The target is a DUF7793 domain-containing protein from Flavobacteriales.

Target sequence: MIKRELYSASITFDSNQILLVTFKDKVDVDLVEMIKLVDVSLEIVNNTPFYLIVDARNILGNINHEARDYITKHEAYSKLNIAQAIIVNNMPIKILANFYIKFYAQPNPVRMFSDFEEGREWLMSQ

Starting antibody Fv, with heavy chain (HC) and light chain (LC) each numbered sequentially: VH: EVQLVQSGAEVKKPGASVKVSCKASGYSFTYSTIYWVRQAPGQGLEWIGEIISDIGETNFNEKFKSRATLTVDTSTSTAYLELSSLRSEDTAVYYCARGRLLNYWGQGTLVTVSS VL: DIQMTQSPSSLSASVGDRVTITCKASQNIKFYLAWFQQKPGKAPKGLIRSADILESGVPSRFSGSGSGTDFTLTISSLQPEDFATYYCQQYYSSSLTFGQGTKVEIK

Co-folded model of the target and the binder:
């Protein structure tokens, strides 16, 4: 397991090719921070395809539009990313699936979960 | 080990319906997406549609949307394709596959539609 | 729908030959292209994802290249087990489409 700590998040990469980004409490993520997140992530995975878990259960701040645009349009990152599970608080699973269909229609699968293990299980089926 | 085991070959008359099953094992079925692809004799591959196991949401090739039904039974880890109003051009091997990149395939089910 | 066109439709080659198969998309699909191998009577097998990333367990003699609309599958030194039909498939759109296939036969 490889681990790195950033201002906004801790990042780990394990033997199951799971890249886990765990956001810290009350951080805001701007473009500069997202560039760092992506650069560190790409260094850690070292051209290995990866499953992404974004654990956003503790985040009370925001990932601004520039940061979101940067990562969704990042070709090297998107090319290696197999699928992405986003873990958030207190959403019924059916609402999370409909949100995915409606707002994240991307070629790489993206889905939201309220339970970490359900998200991990979904990723491993991708 | 991931396995997808399909039901046996079927012979049908024009106008009938067929229901092909795909039983999954070796992984969690609950969150899988099951894809259906067919191949007519001597022809290429044609995507029919997909179903997300836990929520039952489907996406179809427009060509099949009016005649194809996709369902799942999570208690038996089984996905189903039903194709109605069969025609002779529906004669094909029907495959189920798992995952967006279609990395796991069933053995195929030959459906023959003849008078 | 995004149309995928393969060339050639068939080819004959000898063991040890370098084989190249092309696939053209009707619109820009970035790198969202997969290659499949199918032997007679068998289900297809994934070879390459994201245009150039080998699937697990695929021999290194297989490689992919390209982006946008033009893609290539290369077999650097053809082996007896490589005689099969090869398909490209785009997964850029929610409506998946395959190329018509390229049959690789023994010369």
């Amino acid at each position: 397991m490889i681990k790195r700590e950033l201002y906004s998040a801790s990042i780990t990469f394990d033997s199951n090719q799971i890249l886990l980004v765990t956001f810290k409490d009350k951080v805001d993520v701007d473009l500069v921070e997202m560039i760092k997140l992506v650069d560190v992530s790409l260094e850690i995975v070292n051209n290995t395809p990866f499953y992404l878990i974004v654990d956003a259960r503790n985040i009370l701040g925001n990932i601004n539009h520039e940061a979101r645009d940067y990562i969704t349009k990042h070709e090297a990152y998107s090319k290696l990313n197999i699928a992405q599970a986003i873990i958030v608080n207190n959403m019924p699973i059916k609402i999370l699936a409909n949100f995915y269909i409606k707002f994240y229609a991307q070629p790489n699968p993206v889905r939201m979960f309220s339970d970490f293990e359900e998200g991990r299980e979904w990723l491993m089926s991708q | 080990e991931v396995q997808l085991v399909q039901s046996g070959a079927e012979v049908k008359k024009p106008g009938a319906s067929v229901k092909v099953s795909c039983k999954a094992s070796g992984y969690s079925f609950t969150y899988s997406t099951i894809y259906w692809v067919r191949q007519a004799p001597g022809q290429g591959l044609e995507w029919i549609g997909e179903i997300i196991s836990d929520i039952g949401e489907t996406n179809f090739n427009e060509k099949f949307k009016s005649r194809a039904t996709l369902t799942v039974d999570t208690s038996t880890s089984t996905a189903y394709l039903e194709l109605s109003s069969l025609r002779s051009e529906d004669t094909a091997v029907y495959y189920c596959a798992r995952g967006r990149l279609l990395n796991y395939w069933g053995q195929g089910t030959l459906v023959t539609v003849s008078s | 729908d995004i149309q995928m066109t393969q060339s050639p439709s068939s080819l004959s080659a000898s063991v040890g030959d370098r084989v190249t198969i092309t696939c053209k998309a009707s619109q820009n699909i970035k790198f969202y292209l997969a290659w499949f191998q199918q032997k007679p009577g068998k289900a297809p097998k994934g070879l390459i994802r994201s245009a150039d990333i080998l699937e697990s367990g695929v021999p290194s003699r297989f490689s992919g290249s390209g982006s946008g609309t033009d893609f290539t599958l290369t077999i650097s030194s053809l082996q007896p087990e490589d005689f099969a039909t090869y398909y490209c498939q785009q997964y850029y759109s929610s409506s998946l489409t395959f190329g018509q296939g390229t049959k690789v036969e023994i010369k």

All structures and effects on binding come from a prediction model and are presumably reasonable estimates, but none has been measured.

The first mutant, LC D52G, is predicted to be very harmful. In the starting design, this CDR-L2 aspartate forms a salt bridge with target K79. Glycine has no side chain to pair with the lysine, and the mutant yields no reliable model of the complex, which suggests that the charge pair helps hold the antibody in place.

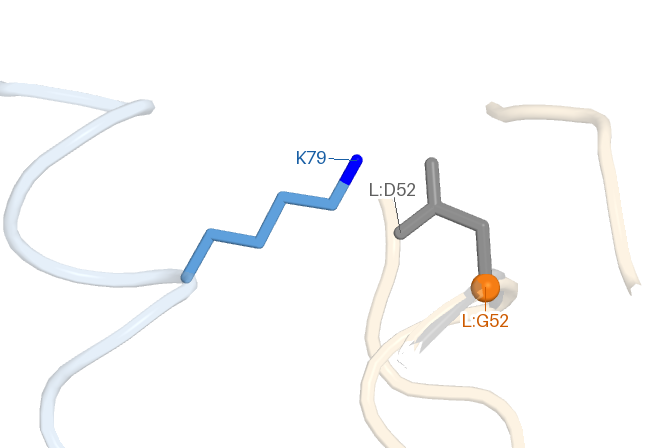
LC D52G overlaid on the earlier pose near target K79, with the old side chain in gray, the new in orange and target residues in blue. Only one of the repeated predictions is pictured each time, with dashes for its possible hydrogen bonds; some don't hold up in repeat predictions, and the text doesn't count them.

LC Y91S is also predicted to be very harmful. The CDR-L3 tyrosine only grazes target P107 and N108, yet with serine the complex cannot be modelled with confidence. Such light contact does not explain the loss, although the ring may support the surrounding antibody loops.

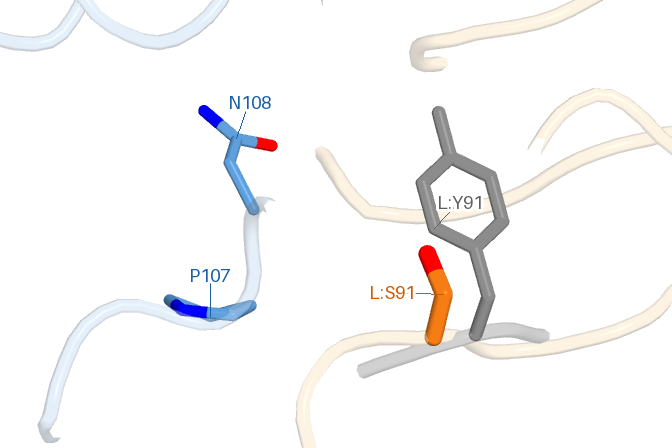
LC Y91S near target P107 and N108.

For HC R100M, the predicted effect is severely harmful. The CDR-H3 arginine hydrogen-bonds to the backbone of target P107 and lies against P107 and P109. Methionine is similarly long and flexible but cannot donate a side-chain hydrogen bond, a likely reason why no dependable binding arrangement emerges.

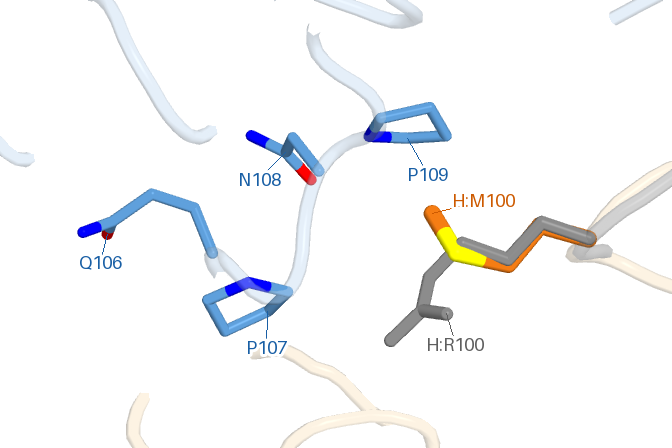
HC R100M overlaid on the earlier pose near target Q106, P107, N108 and P109.

At the neighboring position, HC G99L is predicted to be highly harmful. The glycine makes only marginal contact with target S125, and the mutant's placement on the target is uncertain. Leucine may be too bulky here, or CDR-H3 may need a backbone shape that glycine permits. The starting design remains the running best.

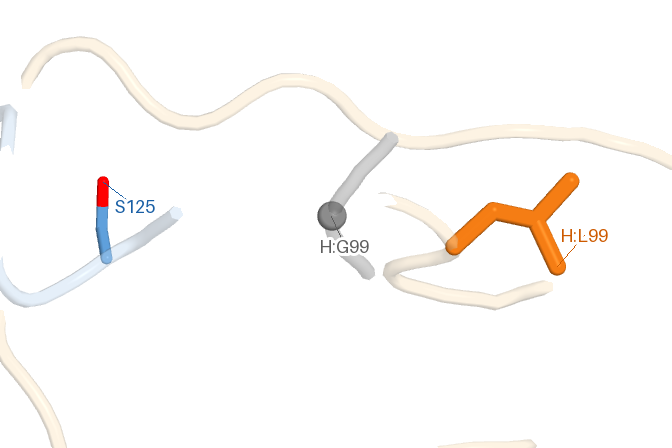
HC G99L overlaid on the earlier pose near target S125.

The framework substitution LC R49M is predicted to be very helpful. Arginine rests against target I82, whereas methionine reaches both I82 and target P49. Elsewhere, HC L101 gains contact with I82, and HC Y27 with target S125. An uncharged side chain probably suits this nonpolar patch better and lets the two surfaces settle together. This mutant becomes the running best.

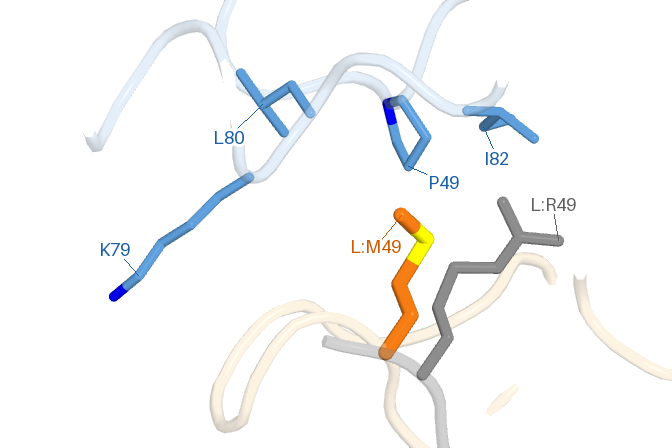
LC R49M near target P49, K79, L80 and I82.

Added to that design, HC S53A is predicted to be helpful. Neither serine nor alanine at this CDR-H2 position touches the target consistently, so the contacts do not account for the gain. An indirect effect on loop shape is possible. The substitution joins LC R49M in the running best.

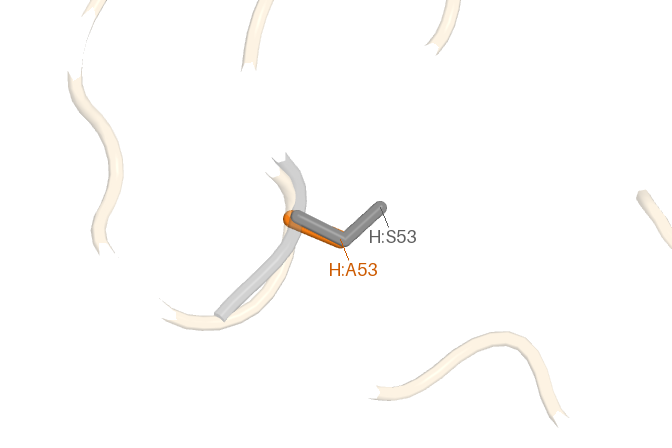
HC S53A, with the old binder overlaid on the new pose and no target residue close enough to be drawn.

HC E57G is predicted to be harmless, performing about as well as the running best. Glutamate lies against target I101, and glycine gives up that contact. A charged side chain beside a nonpolar one presumably contributes little. With no gain from the substitution, HC E57 stays.

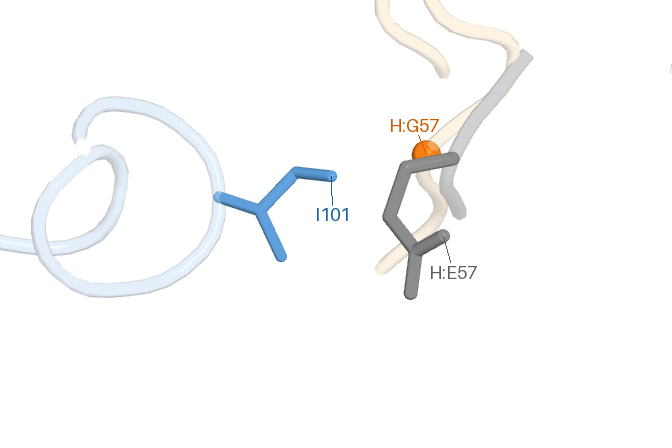
HC E57G near target I101.

The prediction for HC I55D is that it is harmful. Isoleucine sits against A97 and I101 on a target helix, while aspartate makes no lasting contact. HC S28 gains a backbone hydrogen bond to target S125, but HC Y27 loses its contact with S125 and LC M49 its contact with target I82. The nonpolar helix face appears to be a poor setting for a short, charged side chain.

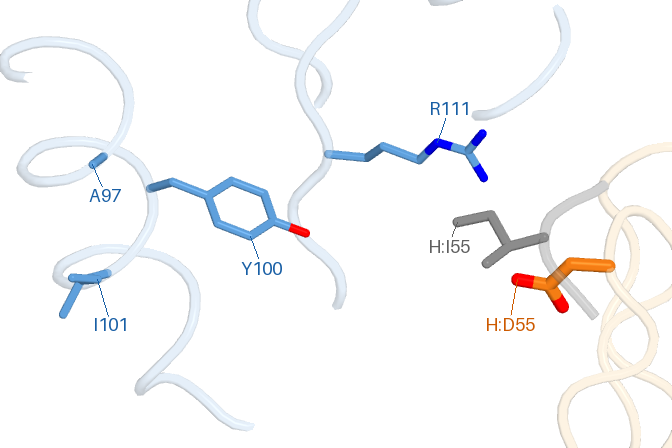
HC I55D near target A97, Y100, I101 and R111.

HC N59F is predicted to be helpful. Asparagine scarcely reaches target Y104, whereas phenylalanine packs against it. The larger, aromatic side chain probably buries more of the tyrosine ring. It is carried forward in the running best, together with LC R49M and HC S53A.

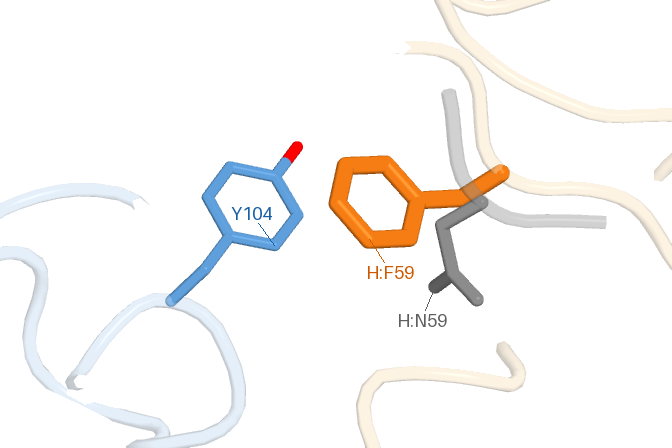
HC N59F near target Y104.

In this background, HC R100L is predicted to be very harmful. The arginine now hydrogen-bonds to the backbone of target Y104 and Q106 while still lying against P107 and P109. Leucine, like methionine, offers only a nonpolar surface, and again the complex cannot be modelled reliably.

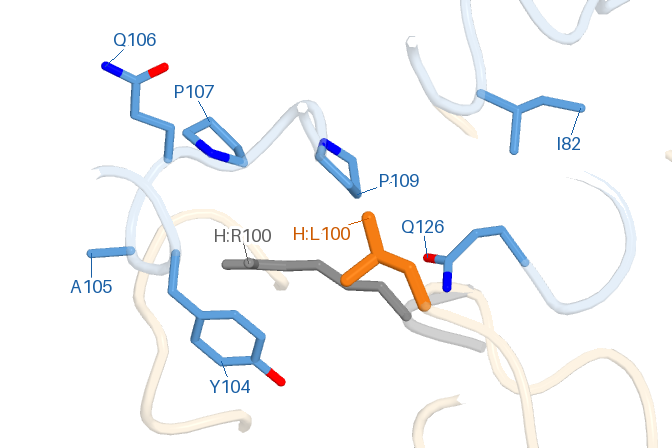
HC R100L overlaid on the earlier pose near target I82, Y104, A105, Q106, P107, P109 and Q126.

A harmful effect is predicted for HC I52K. Isoleucine contacts the target tyrosines Y100 and Y104, and lysine holds on to neither. HC E50 also loses its hydrogen bond and packing with Y104, and HC I55 leaves target A97. New interactions of HC Y31 with target R111 and S125, and of HC R100 with the target P107 backbone, do not compensate. A flexible, charged side chain seems to unsettle the packing around the tyrosines.

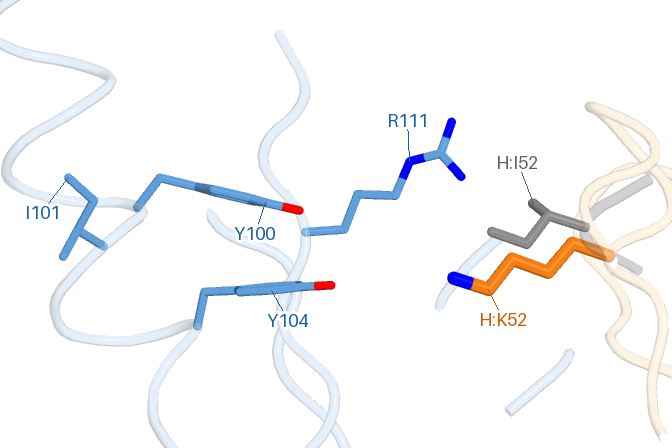
HC I52K near target Y100, I101, Y104 and R111.

LC S50I is likewise predicted to be harmful. Serine touches target K79 and hydrogen-bonds to its backbone. Isoleucine packs more widely, against target P49, K79 and L80, but cannot make that bond. HC Y31 gains a backbone hydrogen bond to target S125, while HC Y27 and HC R98 lose their packing and hydrogen bond, respectively, with that residue. HC R100 also loses its bond to target Q106. The added bulk may shift the antibody at a cost that the extra packing cannot repay.

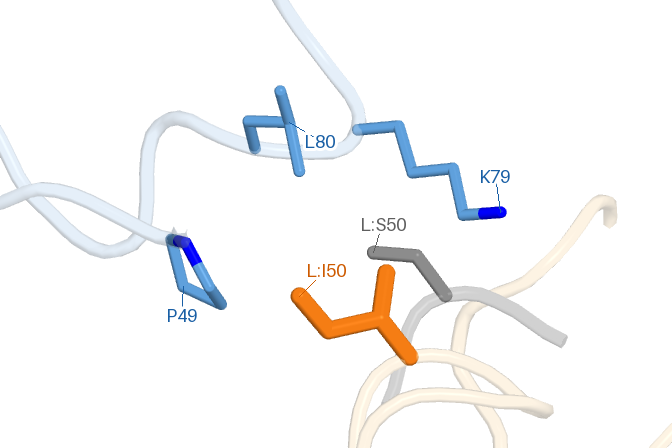
LC S50I near target P49, K79 and L80.

The mutant HC D54G is predicted to be strongly harmful. Aspartate forms a salt bridge with R111 on a target strand, and glycine keeps no stable contact. HC Y31 also parts from target E121 and HC I52 from target Y104, while HC R100 trades its backbone bond with target Q106 for one with P107. The salt bridge probably anchors CDR-H2 and helps position the nearby loops.

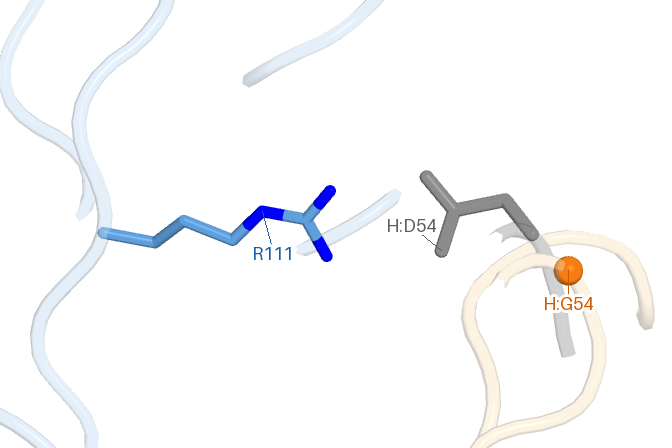
HC D54G near target R111.

HC R100F is predicted to be very harmful. Phenylalanine packs against target P107, N108 and P109 but loses arginine's hydrogen bonds to the Y104 and Q106 backbone. HC Y31 gains a backbone hydrogen bond to target Q126 and loses contact with F113. The packing of HC Y27 on target S125 and the bond from HC E50 to target Y104 also disappear. Taken with methionine and leucine, this suggests that packing cannot replace arginine's hydrogen bonds or charge.

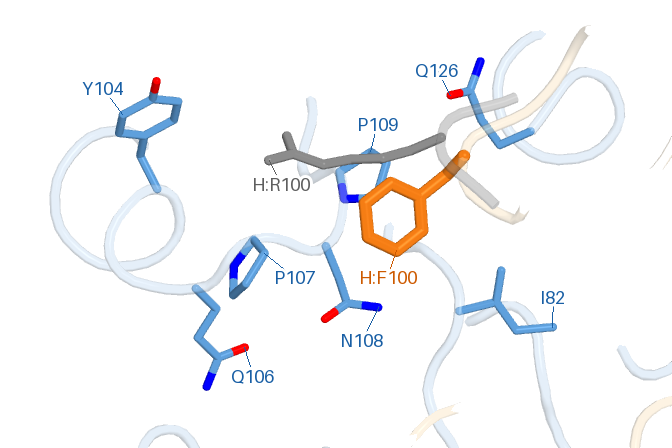
HC R100F near target I82, Y104, Q106, P107, N108, P109 and Q126.

The best design overall carries LC R49M, HC S53A and HC N59F. It is predicted to be far better than the starting design, and its interface is modelled with confidence.

Final sequence: VH: EVQLVQSGAEVKKPGASVKVSCKASGYSFTYSTIYWVRQAPGQGLEWIGEIIADIGETFFNEKFKSRATLTVDTSTSTAYLELSSLRSEDTAVYYCARGRLLNYWGQGTLVTVSS VL: DIQMTQSPSSLSASVGDRVTITCKASQNIKFYLAWFQQKPGKAPKGLIMSADILESGVPSRFSGSGSGTDFTLTISSLQPEDFATYYCQQYYSSSLTFGQGTKVEIK

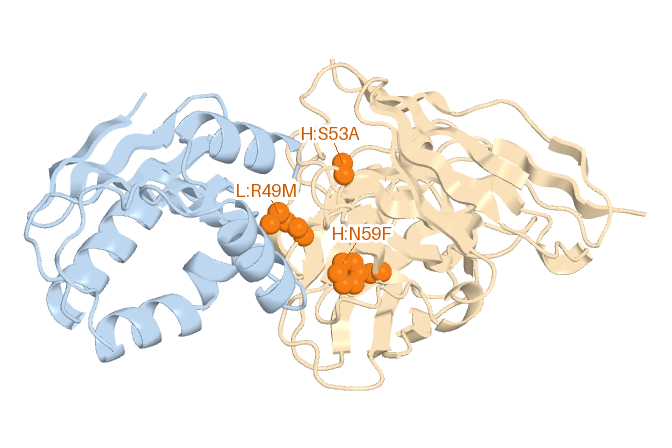
The whole final complex, with the target in pale blue, the binder in pale orange and side chains that differ from the start as orange spheres.

Against this target, the predictions favor three polar anchors: aspartate at LC 52 for target K79, aspartate at HC 54 for target R111, and arginine at HC 100 for the backbone of the target loop from Y104 to P109. A small hydrogen-bonding residue is preferred at LC 50, facing the K79 backbone. HC Y31, never substituted, covers target F113, E118, E121 and W122 in the model.

Nonpolar side chains are favored at the other tested packing sites: methionine at LC 49 by target P49 and I82, isoleucine at HC 55 against target A97 and I101, and isoleucine at HC 52 with phenylalanine at HC 59 around target Y104. HC A53, HC G99 and LC Y91 are preferred despite little or no direct contact, while HC 57 tolerates losing its side chain. The predictions argue against removing either salt bridge, placing charge at LC 49, HC 52 or HC 55, adding bulk at HC 99, or trading the hydrogen bonds of HC R100 or LC S50 for nonpolar contact.